# Reading a minibinder's interface with ribonuclease VapC

The binder covered a largely helical surface of the bacterial ribonuclease VapC, where hydrophobic side chains lay among histidines and charged residues. It was a 90-residue minibinder that made most of its contacts through its first helix, with a few from the second.

Target sequence: MIFLDTSAIYALADKADTNHMVAHNKFEEVLKSGETFLLHNYILLESAALLQARLGLPSALLFLKDAKSFEVEWVDLDLHEEAAKSLERIGKRGISLVDCTSFLVMRRKGVQEVLAFDPDFHDQGFTIY

Starting binder: NKTEQEIADDMLLFRGFAKGHSRKARESARAIKKGEVSEEERERLIKEYEEDLEDIVERYEEYKPDFTEEMRKEGESLVKDAREAYKLLL

Predicted complex (target, then binder):
Amino acid sequence: MIFLDTSAIYALADKADTNHMVAHNKFEEVLKSGETFLLHNYILLESAALLQARLGLPSALLFLKDAKSFEVEWVDLDLHEEAAKSLERIGKRGISLVDCTSFLVMRRKGVQEVLAFDPDFHDQGFTIY
Amino acid sequence: NKTEQEIADDMLLFRGFAKGHSRKARESARAIKKGEVSEEERERLIKEYEEDLEDIVERYEEYKPDFTEEMRKEGESLVKDAREAYKLLL
């Protein structure tokens, strides 16, 4: 199981993105291996908003439809509160609540690998796929 | 008038969507056979997966004219597998 970050979702959707071909090839490799993608509903929200703003509504709607095929962790109150505490504890401007939620989901699920173009995952002890 | 890259992207995303549907439909079918799913939830899942299967077929038919012969062979197999997985729910 490979965690899927917003940076990779955007890179895959935007053919003009510098990372587009890397995202395409890595996504294909994961599918060929029989692995599944994991994300949470804060990634869904962030990705849909970003896609709509940068690429338009049809891109966001296609993503939301395709995301039905992923494993989605639905953030509950306990996970949200723990993520908010983690955000305060880390205290870095560049690390968001969405990032903190991702770190916690990955740890709780025992998922070590993430498809991302954000170095913060590596800095938090995860392996970038 | 899609580029080769756009066609490859379409095929990749279609493959992911179709494989994900088939996997989830089979997981649901196993849970139903084990008695882990209420009749109300079973009816909801059948409707949800029927709608997803319709979307898979529609997207494939939309993309098919631009696909290579090799992509069409894979696409036909993915659609067939999606139909087989859906039938297990019934």

Nothing was tested at the bench: all structures and effects on binding are a model's predictions. Each round altered the binder and compared the variant with the current lead, the best design up to that point.

## The histidine patch and its surroundings

Round 1 made p.Asp9Asn, replacing an aspartate that hydrogen-bonded to target His20 and His24. The variant was predicted to bind far worse, and the model could not place it with confidence. Asparagine is nearly the same size but is uncharged and trades an acceptor for a donor, so the histidines probably needed the carboxylate.

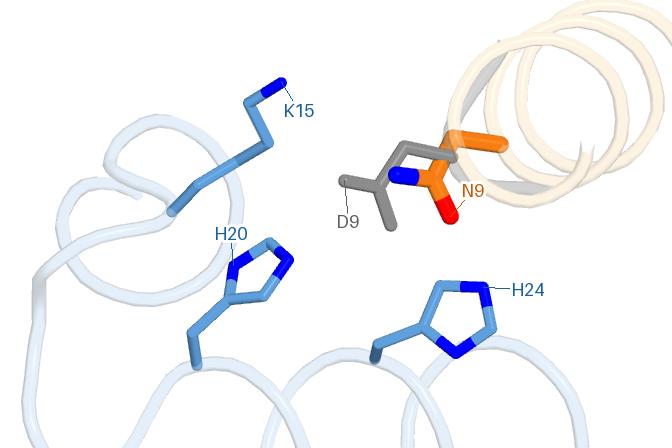
The p.Asp9Asn site, with the old side chain in gray, the new one in orange, and target Lys15, His20 and His24 in blue. These views use one predicted model apiece and draw its polar contacts as dashes; a bond that most other predictions lack is treated as absent in the text.

In round 2, p.Arg15Met changed an arginine that only grazed target Glu28. It came out ahead in the prediction and became the current lead. Methionine rested against target Leu31 and Lys32, suggesting that a flexible nonpolar chain suited the leucine and the lysine's hydrocarbon stem.

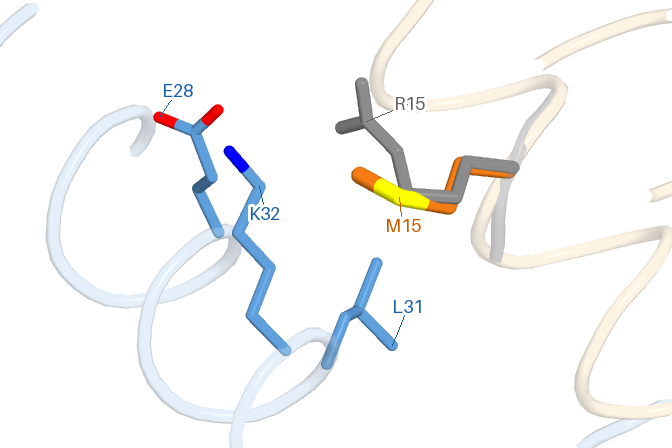
The p.Arg15Met site beside target Glu28, Leu31 and Lys32.

Round 3 tried p.Gln5Tyr, where glutamine lay against target Met21. By the model, this variant was much less likely to bind. Tyrosine still touched Met21, but binder Glu6 lost its salt bridge to target Lys15, which now contacted binder Asp9. The bulky ring may have disturbed this polar cluster.

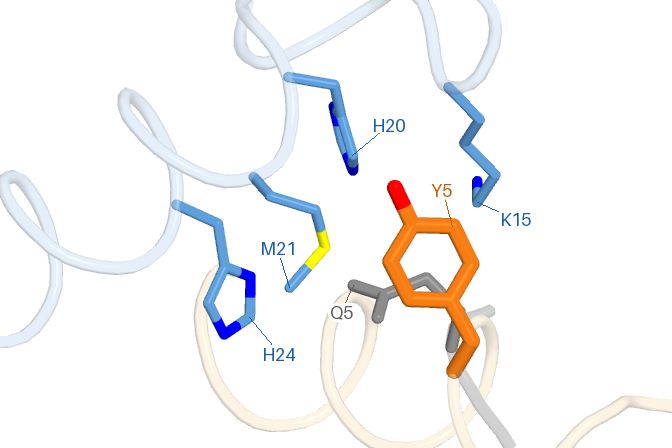
The p.Gln5Tyr site with target Lys15, His20, Met21 and His24.

Round 4 introduced p.Ala8Ser at an alanine that brushed target His24. It was predicted to be neutral and was not kept. Serine hydrogen-bonded to His24, while binder Glu6 stopped packing against target Lys15. An exposed hydrogen bond may gain little over the bonds to water it replaces.

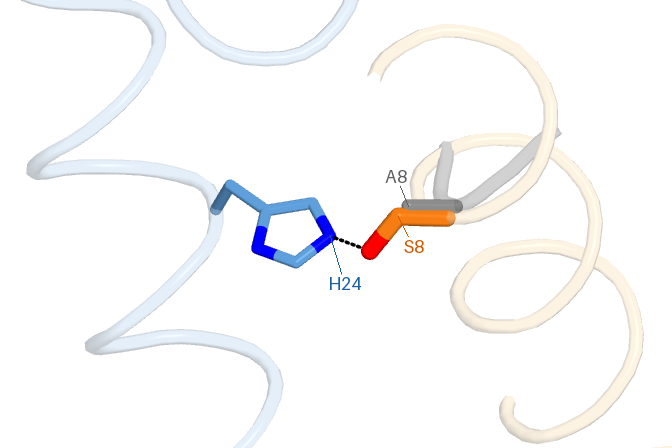
The p.Ala8Ser site next to target His24.

## The strand edge and the middle of the first helix

Round 5 made p.Arg23His. The arginine had touched target Thr36, hydrogen-bonded to the Ser69 backbone and formed a salt bridge with Glu71. The variant came out level in the prediction, leaving the current lead in place. Histidine kept only the Thr36 contact, and binder His21 settled against target Lys68 and Ser69. The arginine's polar bonds were apparently dispensable, or their loss was offset.

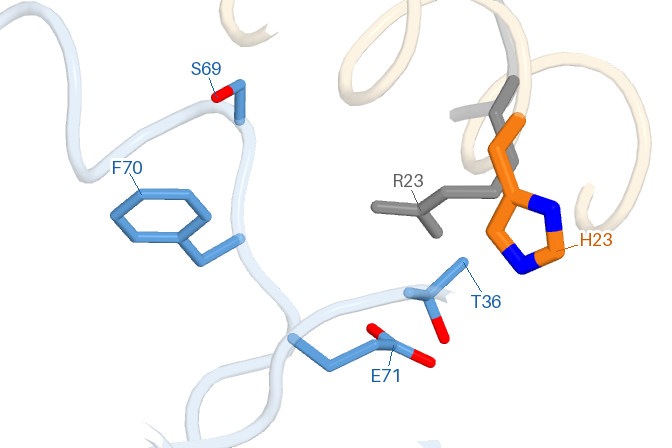
The p.Arg23His site with target Thr36, Ser69, Phe70 and Glu71.

Round 6 combined p.Leu12Met/p.Glu27Asn. The leucine had nestled against target His24, Phe27 and Glu28, and the glutamate sat near the similarly charged target Glu71. The pair was predicted to bind worse. Methionine kept those contacts and reached target Leu12, displacing binder Leu13 from it, while asparagine had no lasting partner. Methionine's flexibility may have been a cost, but neither substitution was isolated.

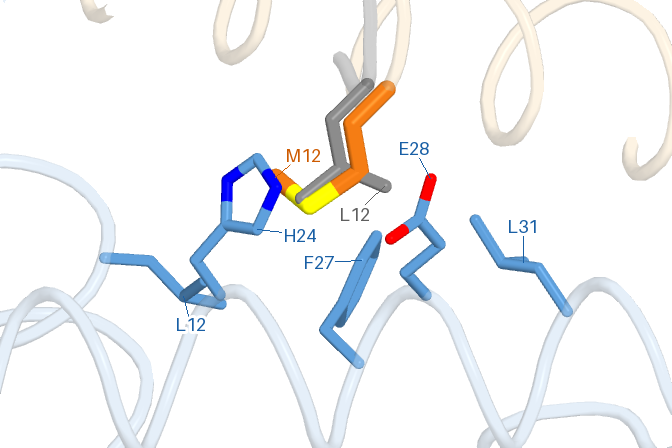
The p.Leu12Met site among target Leu12, His24, Phe27, Glu28 and Leu31.

Round 7 applied p.Ala8Glu/p.Asp9Phe/p.Phe17Leu/p.Lys24Gln. On the target, the alanine had skimmed His24, the aspartate bonded to both histidines, the phenylalanine leaned on Lys65 and Asp66, and the lysine touched Ser69 and bonded to the Lys68 and Phe70 backbone. The set was predicted to be strongly deleterious, and no reliable binding mode emerged. Losing binder Asp9 could have sufficed, given round 1.

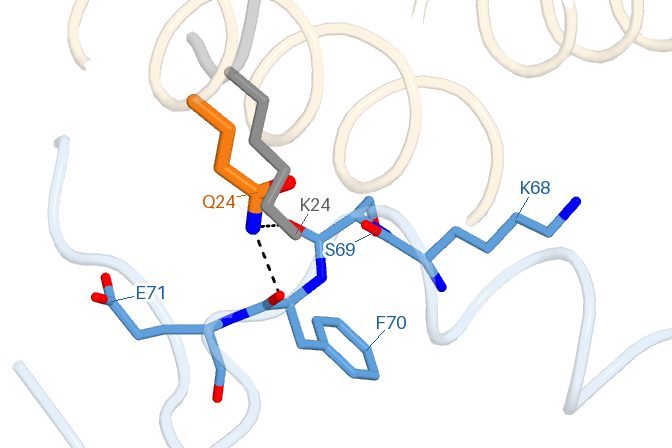
The p.Lys24Gln site with target Lys68, Ser69, Phe70 and Glu71.

Round 8 made p.Glu6Arg/p.Gly16Lys/p.Arg23Ala/p.Glu27Lys. Binder Glu6 had paired with target Lys15, and the glycine lay at the fringe of target Leu31 and Ser69. The arginine had engaged target Thr36, Ser69 and Glu71, with binder Glu27 also near Glu71. The variant fell far behind in the prediction. The binder shifted: its new Arg6 reached target Ala13 and Leu55, its Lys16 met target Leu12 and His24, and its Lys27 bonded to target Thr36, which the alanine hardly reached. Binder Asp9 lost both histidines, perhaps because charge reversal or added bulk had dislodged the helix.

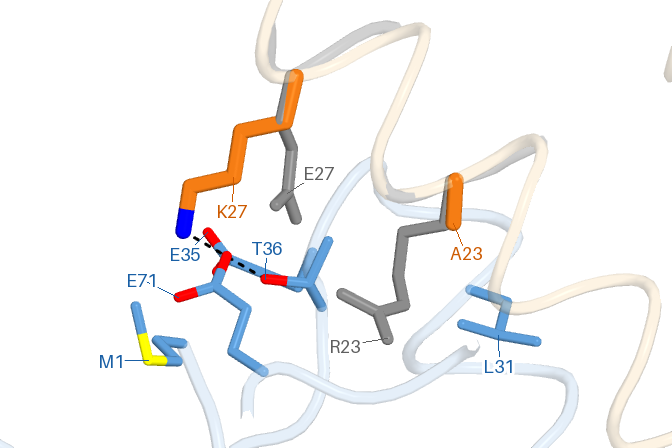
The p.Arg23Ala/p.Glu27Lys sites near target Leu31, Glu35, Thr36 and Glu71, with the old binder laid onto the new pose.

Round 9 brought together p.Ala8Ser/p.Leu13Arg/p.Arg23Tyr/p.Ser77Ala. The alanine had grazed target His24, the leucine touched target Leu12, the arginine engaged target Thr36, Ser69 and Glu71, and the serine had no stable target contact. This design was predicted to bind better and became the current lead. Binder Arg13 lay along target Leu62 and formed a salt bridge with Asp66. The new serine bonded to target His24, tyrosine rested on target Thr36, and alanine stayed off the interface. Arginine's nonpolar stem and charged tip plausibly suited its partners, though the credit could not be divided.

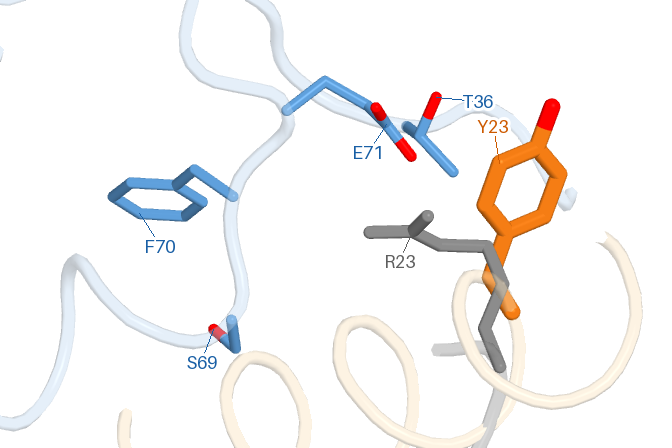
The p.Arg23Tyr site with target Thr36, Ser69, Phe70 and Glu71.

## Around target Phe27 and the helix bearing Asp66

Round 10 tested p.Asp9Ile/p.Leu12Met. In the current lead, the aspartate bonded to target His20, and the leucine sat against target His24, Phe27 and Glu28. The model made binding much less likely. Isoleucine touched His24 but could not hydrogen-bond to His20, and methionine again extended to target Leu12. The missing carboxylate was the likelier cause.

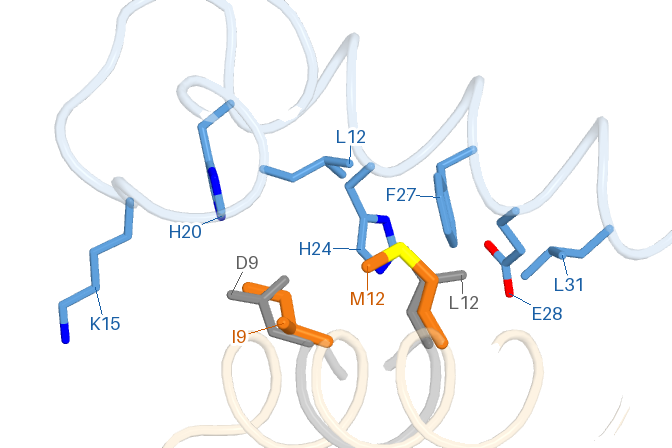
The p.Asp9Ile/p.Leu12Met sites with target Leu12, His20, His24 and Phe27.

Round 11 changed two lysines with p.Lys19Arg/p.Lys24Ile. The first had touched target Leu31; the second touched target Ser69 and bonded to the Lys68 and Phe70 backbone. Predicted binding was far worse. The binder docked differently, with arginine at target Lys68 and Ser69 and isoleucine on target His24 and Phe27. Isoleucine's side chain cannot donate hydrogen bonds, so an anchor that set the helix's position may have been lost.

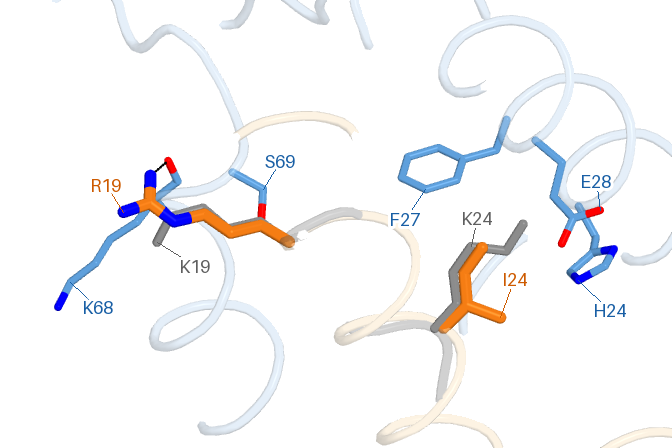
The p.Lys19Arg/p.Lys24Ile sites with target His24, Phe27, Lys68 and Ser69, the old binder laid onto the new pose.

In round 12, p.His21Ala trimmed a histidine resting on target Lys68 and Ser69. The prediction was essentially unchanged, and the histidine stayed. Alanine scarcely reached Ser69, but binder Phe17 now met it, possibly making up the difference.

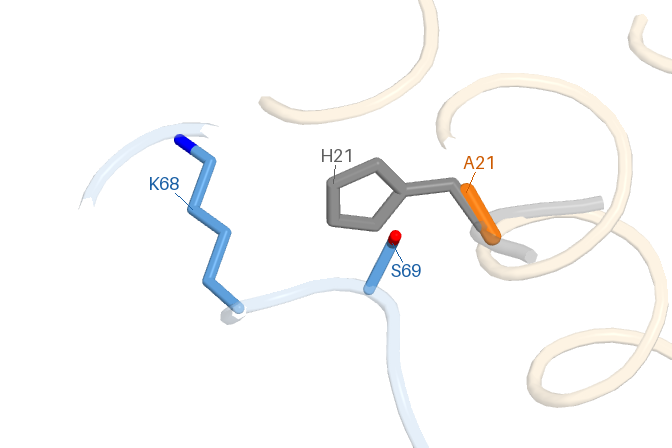
The p.His21Ala site beside target Lys68 and Ser69.

Round 13 paired p.Arg13Met/p.Glu74Ala, removing an arginine that engaged target Leu62 and Asp66 and a glutamate that skimmed target Lys32. It came out behind in the prediction. Methionine turned to target Phe27, alanine made no lasting contact, and binder Met15 lost target Lys32. This fitted a useful role for the Asp66 salt bridge without proving one.

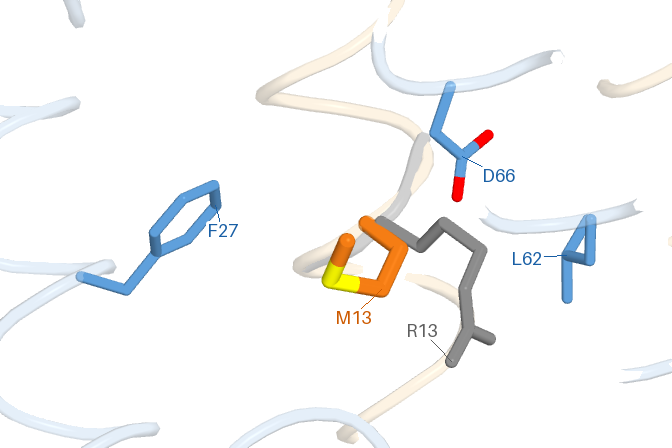
The p.Arg13Met site with target Phe27, Leu62 and Asp66.

Round 14 made p.Glu6Asp/p.Phe17Leu. The glutamate had formed a salt bridge with target Lys15, and the phenylalanine leaned on target Asp66. The pair was predicted to be beneficial and was carried forward as the current lead. Aspartate kept the bridge and also packed against Lys15, while leucine only brushed target Asp66 and Ser69. Binder Asp55 regained a salt bridge to target Lys65 that had lapsed in round 9. Either smaller side chain may have allowed a closer fit.

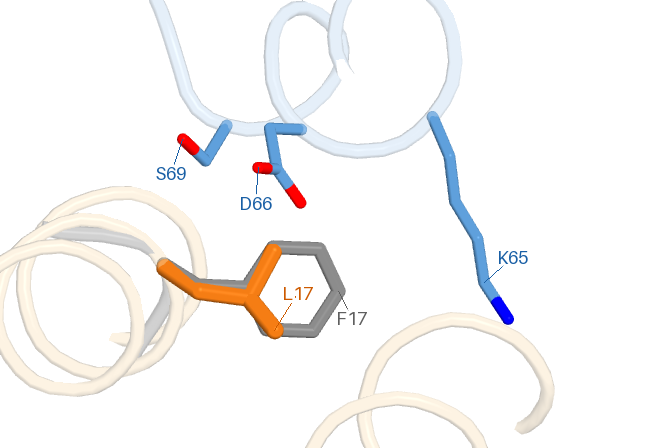
The p.Phe17Leu site near target Lys65, Asp66 and Ser69.

## The first helix along the histidine face

Round 15 applied p.Asp9Pro/p.Leu12Phe/p.Tyr23Phe/p.Lys24Ala. On the target, the aspartate had held His20, the leucine contacted His24, Phe27 and Glu28, the tyrosine touched Thr36, and the lysine bonded to the Lys68 and Phe70 backbone. The variant was predicted to bind far worse, with no trustworthy placement. Two polar attachments had gone at once, and proline probably strained the helix.

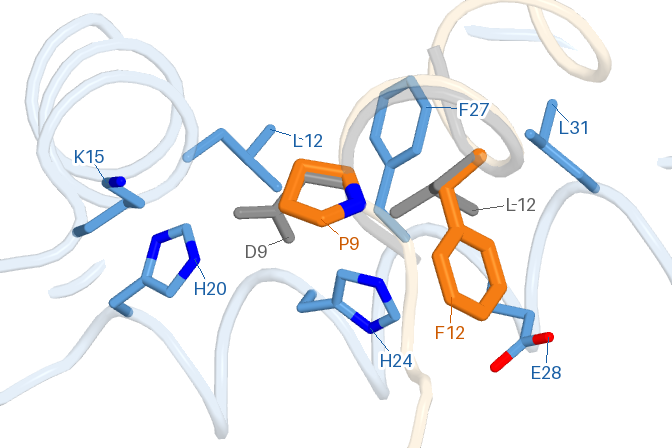
The p.Asp9Pro/p.Leu12Phe sites with target His20, His24, Phe27 and Glu28, the variant laid onto the earlier design's pose.

Round 16 tried p.Asp6Ser/p.Asp9Thr/p.Arg13Ser/p.Gly16Ala. In that order, the old residues had paired with target Lys15, bonded to His20, engaged Leu62 and Asp66, and grazed Phe27, Leu31 and Ser69. The combination was predicted to be highly deleterious. The serines hydrogen-bonded to target Lys15 and Asp66, and alanine packed against target Phe27 and Leu31, but threonine barely reached the histidines. Neutral hydroxyls seemed poor replacements for the charged groups.

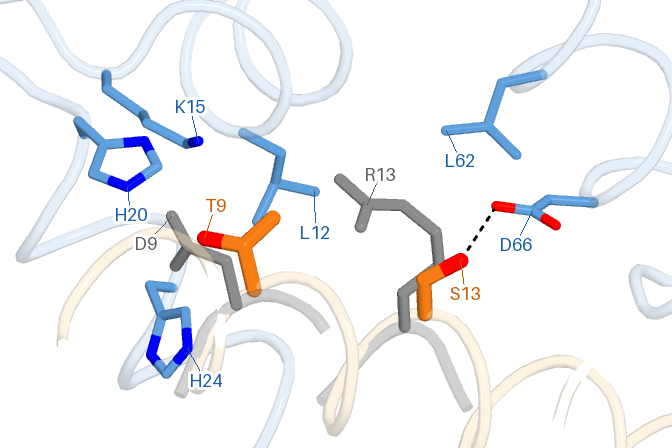
The p.Asp9Thr/p.Arg13Ser sites with target His20, His24, Leu62 and Asp66.

Round 17 made p.Ser8Tyr/p.Arg59Tyr. The serine had bonded to target His24, and the arginine formed a salt bridge with target Asp66 while lying near the positive Lys65. The pair came out far behind in the prediction. Binder Tyr8 touched target His24 and bonded to Glu28, but binder Tyr59 found no steady partner, and binder Asp55 lost its bridge to target Lys65. Weaker attachment of the second helix, or crowding at His24, could explain the drop.

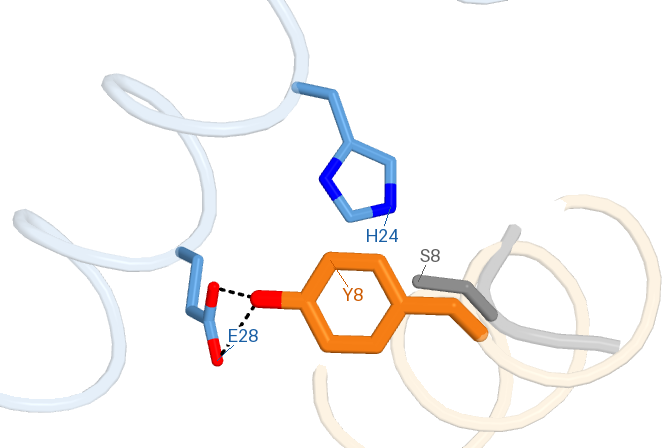
The p.Ser8Tyr site beside target His24 and Glu28.

## What this surface wants from a binder

The best design came from round 14 and carried p.Glu6Asp/p.Ala8Ser/p.Leu13Arg/p.Arg15Met/p.Phe17Leu/p.Arg23Tyr/p.Ser77Ala. It was predicted to bind far better than the start, with a confidently modelled interface.

Final binder: NKTEQDISDDMLRFMGLAKGHSYKARESARAIKKGEVSEEERERLIKEYEEDLEDIVERYEEYKPDFTEEMRKEGEALVKDAREAYKLLL

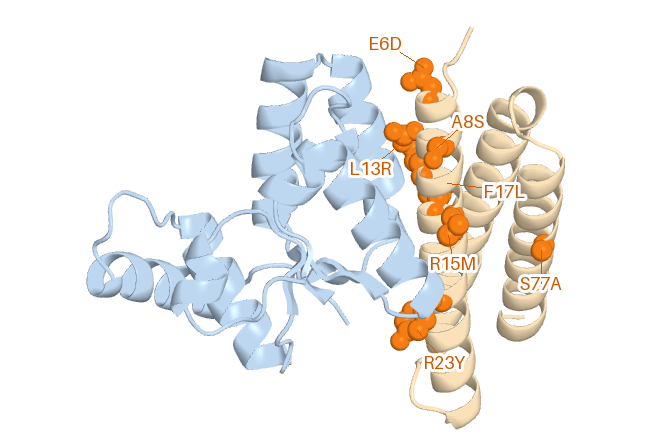
The final complex, with the target in pale blue, the binder in pale orange and side chains that differ from the start as orange spheres.

The predictions most clearly favored aspartate at binder position 9, facing target His20, and methionine at position 15, against target Leu31 and Lys32. With less certainty, because these positions changed only in combinations, they favored binder Leu12 on target Phe27 and binder Lys24 donating hydrogen bonds to the target backbone. They likewise favored complementary charges: an acid at binder position 6 for target Lys15, and arginines at binder positions 13 and 59 for target Asp66. Binder Asp52 and Asp55 paired with target Lys68 and Lys65 but were never varied.

Binder positions 21 and 23 tolerated change, and position 8 accepted alanine or serine. The predictions argued against tyrosine at binder position 5, combinations that stripped the charged anchors, and above all any replacement of binder Asp9.